Client: The target is acylphosphatase from a Planctomycetota bacterium: MQRLTCFLSGRVQGVGMRFTVHDLARQYPVGGMVENLDDGRVRIVVEGPLEVLDAMLERLMEIAPGHIQKLDRFQSEATGEFMQFVIRR

The starting nanobody, numbered sequentially along its chain, is: QVKLQQSGGGLVQPGGSLRLSCAASESLSNVYRMGWYRQAPGNQRELVATITGGGRTNYADSVKGRFTISRDNAKNTVYLQMNNLEPGDTAVYYCNLGLRISPNQITFYWGQGTQVTVSS

Co-folded model of the target and the binder:
């Protein structure tokens, strides 16, 4: 079980991004969260099998609203802290 | 800064064909993905087709069997061959390029869009 911490930059807030990520995450066996950051980025944390996490991210890049200009992706060990996928703010 | 130059749109009759081109302004070695999106007036932008750096393609259900994405690595150009066009294909088509800058970072560039109009 792995964790991906991702940051989306560009025109990514105010475009329905958090709803899109949340709705997408329900289609995968993952836990995590999505939130808007004060600097204008969107942060996504997902935990699950790495193959599943990468498949979800690839799908997100295909369907995401707005205009993503940059994706930062960081892998770490899962903490198991997420029982479901939620929108935090 | 990479720029995308799109070409190949226009007006075509139903059943006709067009080929869209999207050329990157620089030689590129670390393509994550290239793709085509479209947006009709009053609709959300939707995926049309993608091709990964390794050559794997994906298509929206609405265009499967009619559209083909391809790339010319020597020219850093992606193409969308559109056959059997229907009025529902009328939209502005946008090229998108994802470059892997480092193991942890992908940067995306967007073209300005090309109008495709399918009308009798």

Consultant: Every structure and outcome here is a computed prediction, with no laboratory measurement behind it.

Client: The first trial makes Tyr32Asn and Arg33Trp in the binder's CDR1. What happens?

Consultant: Tyr32 grazes the target's Glu58 and Met61, while Arg33 lies against that methionine and hydrogen-bonds to its backbone. The pair ranks far lower than the start. No reliable binding arrangement emerges, and neither change can be singled out.

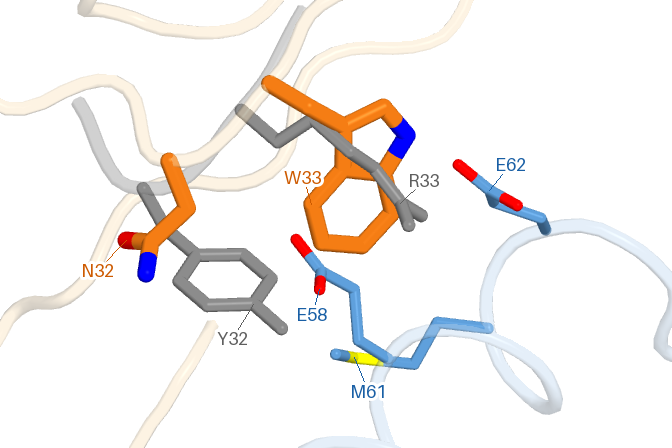
Arg33Trp and Tyr32Asn near target Glu58, Met61 and Glu62, with old side chains gray, new ones orange and target residues blue. In every panel, a dashed line is a polar contact in that particular model; a bond that most other predictions lack is treated as absent in the text.

Client: What about Arg33Leu with Ile106Pro?

Consultant: Arg33 contacts target Met61, and Ile106, in CDR3, pairs backbone to backbone with Leu71 on a target strand. This is computed to be strongly unfavorable, and the binder's placement becomes uncertain. Proline lacks a backbone NH and may disrupt the pairing, though leucine could contribute too.

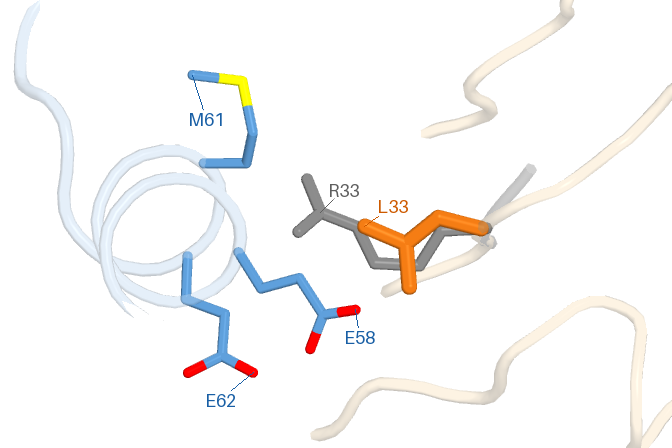
Arg33Leu, overlaid on the earlier pose, beside target Glu58, Met61 and Glu62.

Client: And Arg33Ser alone?

Consultant: Replacing the same arginine beside target Met61 ranks higher, and this becomes the baseline. Serine makes no lasting contact, but the binder's Thr50 now touches and hydrogen-bonds to Glu62 on the target helix. A small side chain may let CDR2 settle there.

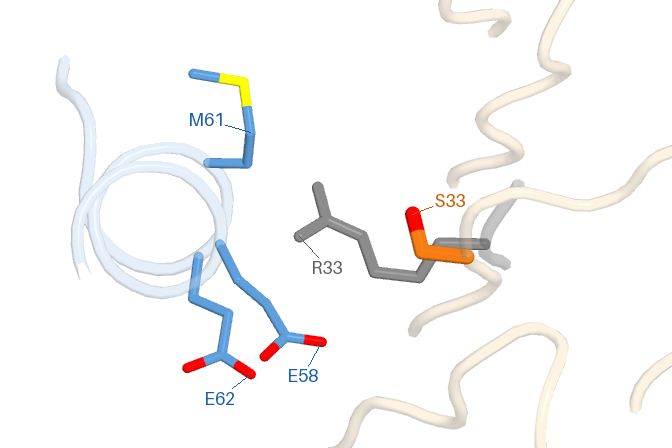
Arg33Ser beside target Glu58, Met61 and Glu62.

Client: How does Asn104Asp fare in CDR3?

Consultant: Asn104 pairs its backbone with target Arg73, makes another hydrogen bond to that residue's backbone and rests on target Phe74. The change is expected to hurt badly. Aspartate keeps the pairing and packing but loses the additional bond, probably because a carboxylate cannot donate a hydrogen as an amide can.

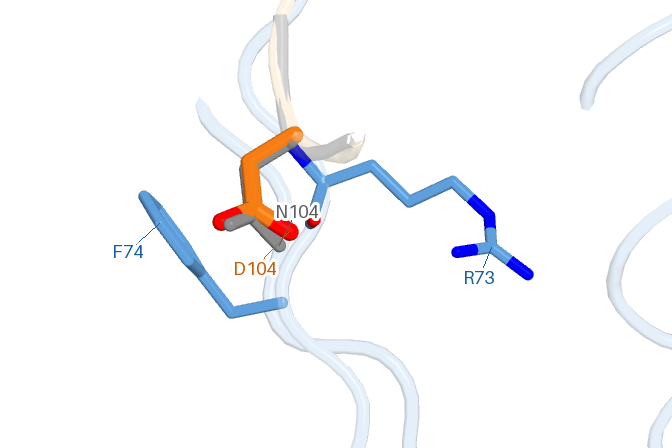
Asn104Asp with target Arg73 and Phe74.

Client: What do Asn58Phe and Ile106Val do together?

Consultant: Asn58, in CDR2, hydrogen-bonds to target Glu62, and Ile106 both pairs with and leans on target Leu71. The variant ranks far lower, with no dependable docking. Phenylalanine cannot supply that hydrogen bond, a plausible cause that this trial does not isolate.

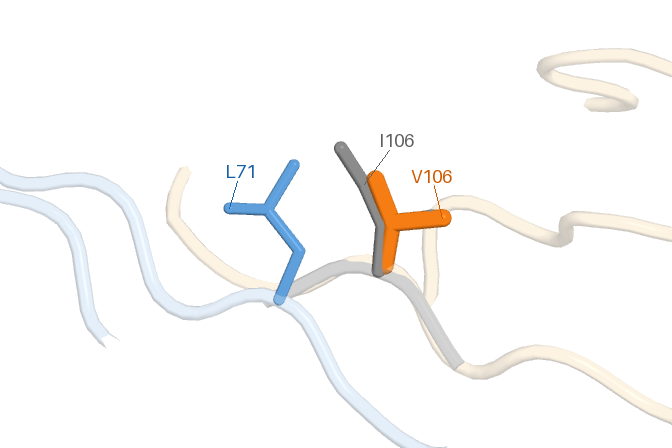
Ile106Val beside target Leu71.

Client: And Ile106Met?

Consultant: This alters the side chain lying on target Leu71, and is computed to be very unfavorable. Methionine retains both Leu71 contacts, but the binder's Thr50 and Asn58 lose their hydrogen bonds to target Glu62. Contacts appear elsewhere, including binder Tyr94 against target His67, so the longer chain may shift the whole fit.

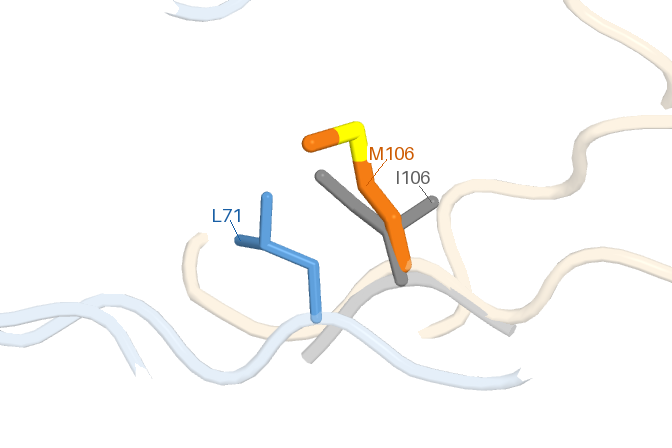
Ile106Met beside target Leu71.

Client: What about Ser29Phe in CDR1?

Consultant: Ser29 has no stable contact with the target. The change ranks far lower. Phenylalanine makes none either, while binder Asn104 loses its additional bond to the target's Arg73 backbone. The local contacts do not explain so large an effect.

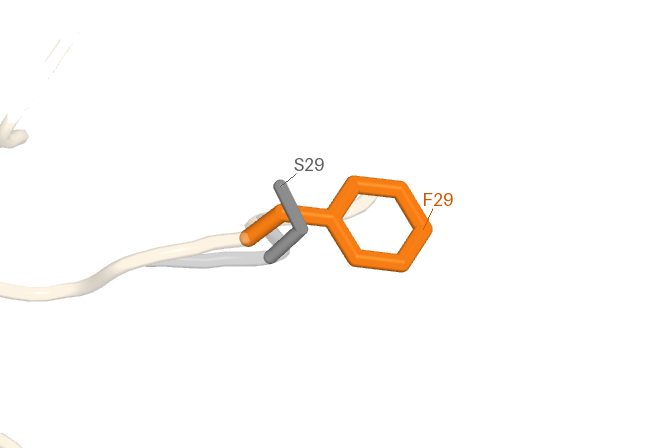
Ser29Phe, with no target residue close enough to draw.

Client: Suppose Tyr32Leu, Thr52Gln and Pro103Ser come together.

Consultant: Tyr32 brushes target Leu57, Glu58 and Met61; Thr52, in CDR2, just reaches that glutamate; and Pro103, in CDR3, has no regular partner. The combination is expected to hurt greatly. No trustworthy complex is predicted, leaving the cause unresolved.

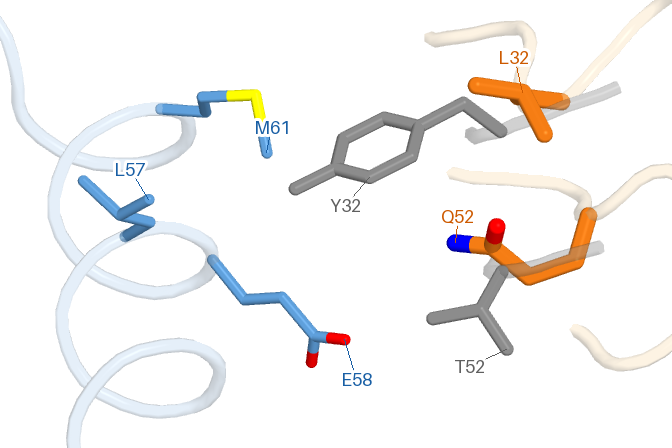
Thr52Gln and Tyr32Leu near target Leu57, Glu58 and Met61.

Client: How about Arg100Asn, Gln105Arg and Thr107Glu, all in CDR3?

Consultant: Arg100 has no persistent contact. Gln105 lies against target Lys70 and hydrogen-bonds to target Asp72, while Thr107 skims target Gln69 and Lys70. The set is computed to be favorable, and all three join the baseline. Arg105 forms a salt bridge with Asp72 despite the like charge of Lys70 nearby; Asn100 stays unengaged and Glu107 still only skims. The bridge may drive the gain, but it is not tested alone.

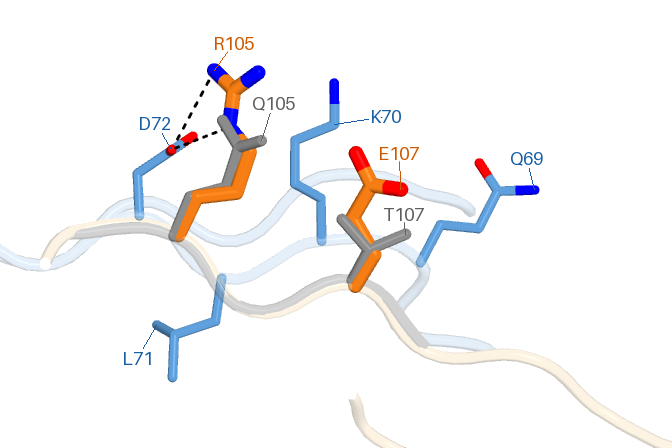
Gln105Arg and Thr107Glu along target Gln69, Lys70, Leu71 and Asp72.

Client: What follows from Tyr32Arg and Glu107Gln?

Consultant: Tyr32 lightly touches the target helix, and Glu107 the strand. This pair ranks lower. Arg32 gains a salt bridge to target Glu58 and contact with Met61, and Gln107 bonds to the target's Gln69 backbone. However, binder Thr50 and Asn58 lose their bonds to target Glu62, which may outweigh those gains.

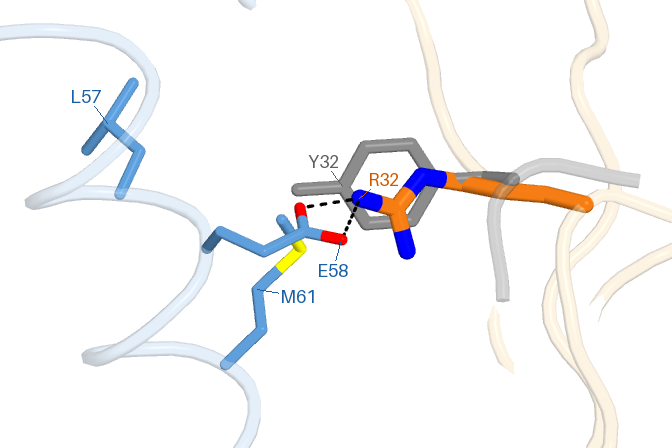
Tyr32Arg near target Leu57, Glu58 and Met61.

Client: And Ser33Pro with Ser102Thr?

Consultant: Neither serine consistently touches the target. The changes are expected to hurt. Pro33 meets target Glu58 and Glu62, binder Tyr32 packs more closely, and Thr102 stays free. Binder Asn58 loses its bond to Glu62, suggesting that added packing is a poor exchange for it.

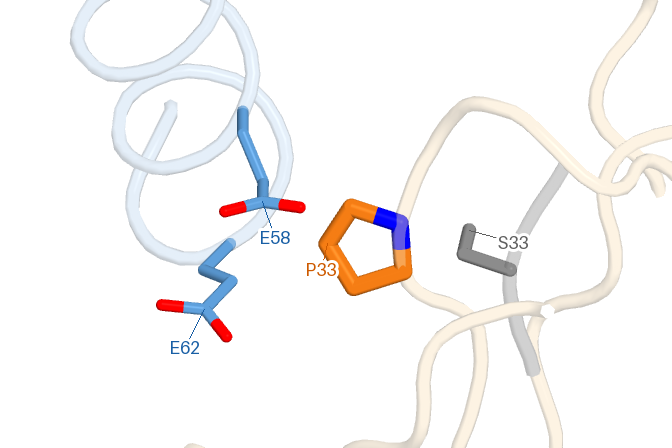
Ser33Pro beside target Glu58 and Glu62.

Client: What about Asn58Ile and Ile106Tyr?

Consultant: Asn58 bonds to target Glu62, and Ile106 sits on target Leu71. The result ranks far lower. Tyr106 keeps the Leu71 contacts and reaches target Met61, but Ile58 only grazes Glu62. The binder also loses Thr50's bond to Glu62, Arg56's salt bridge to target Glu58 and Asn104's additional bond to target Arg73. These polar losses probably matter more than the new packing.

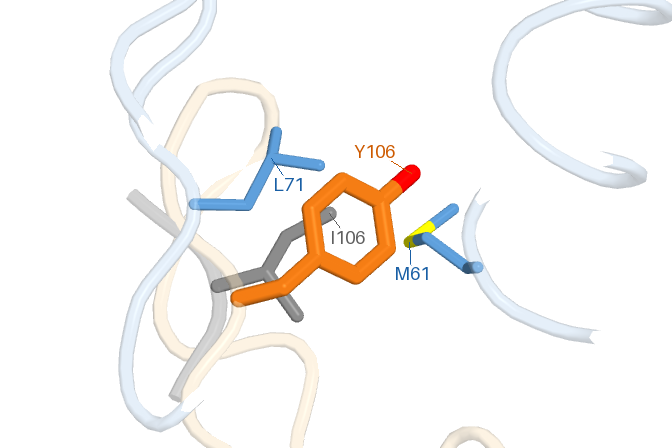
Ile106Tyr with target Met61 and Leu71.

Client: How do Arg56Thr, Asn104Leu and Phe108Ala fare?

Consultant: Arg56 bridges to target Glu58, and Asn104 holds target Arg73 and Phe74. Phe108, in CDR3, covers target Met61, Ile68 and Gln69, pairing with the last one's backbone. The trio is computed to be highly unfavorable, with no convincing placement. Removing a charge, an amide and an aromatic ring together likely takes away too much support.

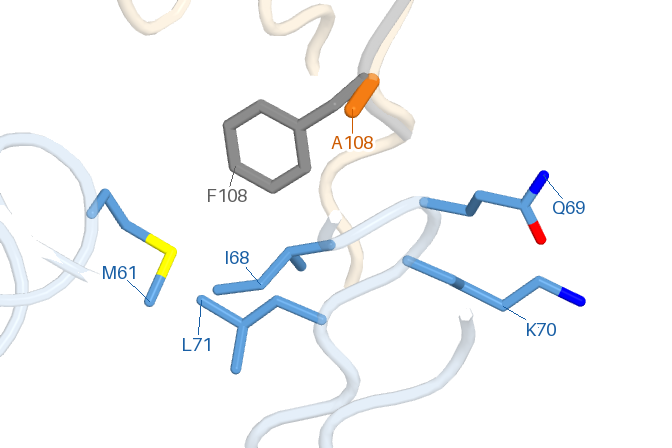
Phe108Ala, overlaid on the earlier pose, near target Met61 and Ile68 through Leu71.

Client: And Tyr32Lys, Thr52Asn and Ile106Val?

Consultant: Tyr32 and Thr52 brush the target helix, while Ile106 rests on target Leu71. This variant ranks lower. Lys32 bridges to target Glu58 and touches Met61, Asn52 has no settled contact, and Val106 keeps only the backbone pairing. The same polar links from binder Thr50, Arg56 and Asn104 disappear. Lysine may compete with Arg56 for the glutamate.

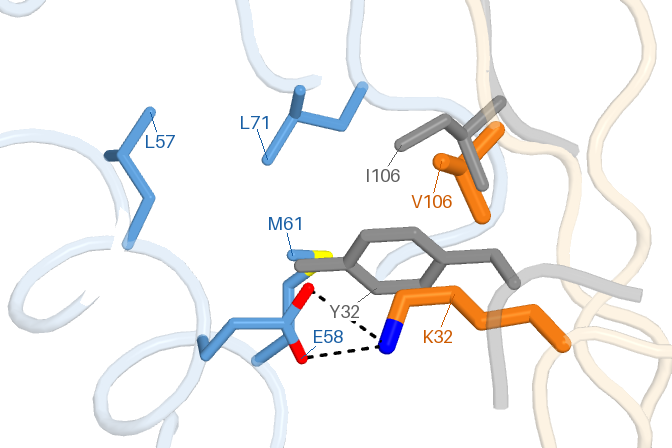
Ile106Val and Tyr32Lys with target Leu57, Glu58, Met61 and Leu71.

Client: What happens with Asn58Met and Phe108Met?

Consultant: Asn58 bonds to target Glu62, and Phe108 spans the target's helix and strand. Together the changes are computed to be unfavorable. Met108 preserves the ring's contacts, whereas Met58 merely brushes target Arg59 and Glu62. The missing hydrogen bond is a likely cause, though a flexible chain may also pack less well than a ring.

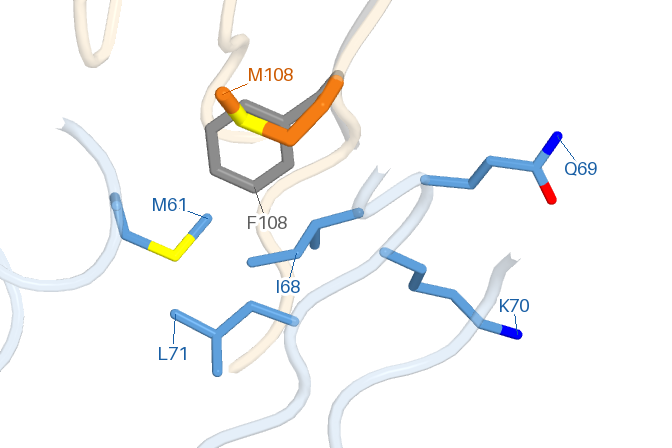
Phe108Met near target Met61 and Ile68 through Leu71.

Client: What about Met34Ile in CDR1 with Asn100Tyr in CDR3?

Consultant: Neither old residue maintains a target contact. The pair ranks higher and becomes the baseline. The new residues make no steady contact either, but binder Thr52 now meets target Glu58, and binder Glu107 and Phe108 take over from Arg105 against target Lys70. Binder Tyr37 loses a bond to the target's Glu62 backbone. The loops may be shaped indirectly, but the contacts give no clear explanation.

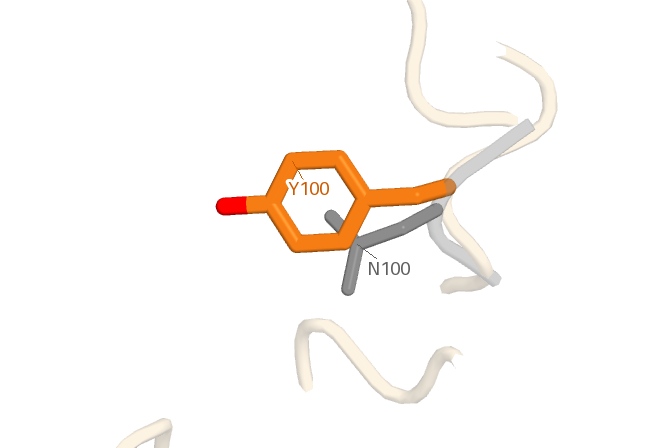
Asn100Tyr, with no target residue close enough to draw.

Client: And Ile106Val by itself?

Consultant: Ile106 still pairs with and lies against target Leu71. The variant ranks about level, so the baseline keeps isoleucine. Valine preserves the backbone bond, although it and binder Phe108 no longer pack against Leu71. That packing seems dispensable here, hinting that valine's companion changes caused the earlier declines.

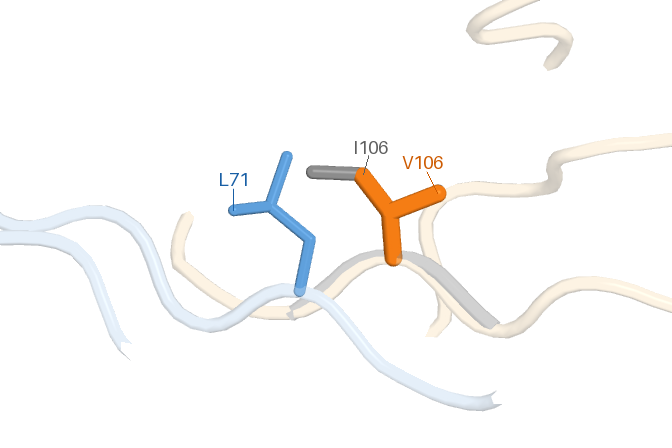
Ile106Val beside target Leu71.

Client: Which design is best overall?

Consultant: The one carrying Arg33Ser, Met34Ile, Arg100Tyr, Gln105Arg and Thr107Glu. It ranks far higher than the start, and its interface is confidently predicted: QVKLQQSGGGLVQPGGSLRLSCAASESLSNVYSIGWYRQAPGNQRELVATITGGGRTNYADSVKGRFTISRDNAKNTVYLQMNNLEPGDTAVYYCNLGLYISPNRIEFYWGQGTQVTVSS

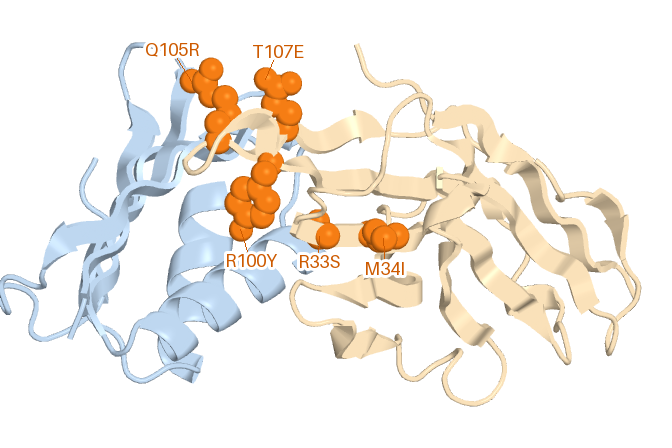
The whole final complex, with the target pale blue, the binder pale orange and side chains that differ from the start as orange spheres.

Client: What does this target want from a binder?

Consultant: The predictions favor a CDR3 whose backbone at 104, 106 and 108 pairs with target Arg73, Leu71 and Gln69. They prefer an amide at 104, a beta-branched isoleucine or valine at 106 and, on evidence from combined changes, phenylalanine at 108 and arginine at 105 facing target Asp72. Framework Arg45 and Trp110 contact the target's Gly66 and His67, respectively, but no trial varies them.

Against the helix, they favor a small serine at binder position 33, hydrogen-bonding Thr50 and Asn58 for target Glu62, and positive Arg56 for target Glu58. They argue against aspartate at 104, methionine at 106 and phenylalanine at 29. Less directly, they disfavor hydrophobic residues at binder position 58, replacing Tyr32, and proline or tyrosine at 106. Above all, they disfavor gaining new contacts at the cost of the hydrogen bonds to the target's Glu62.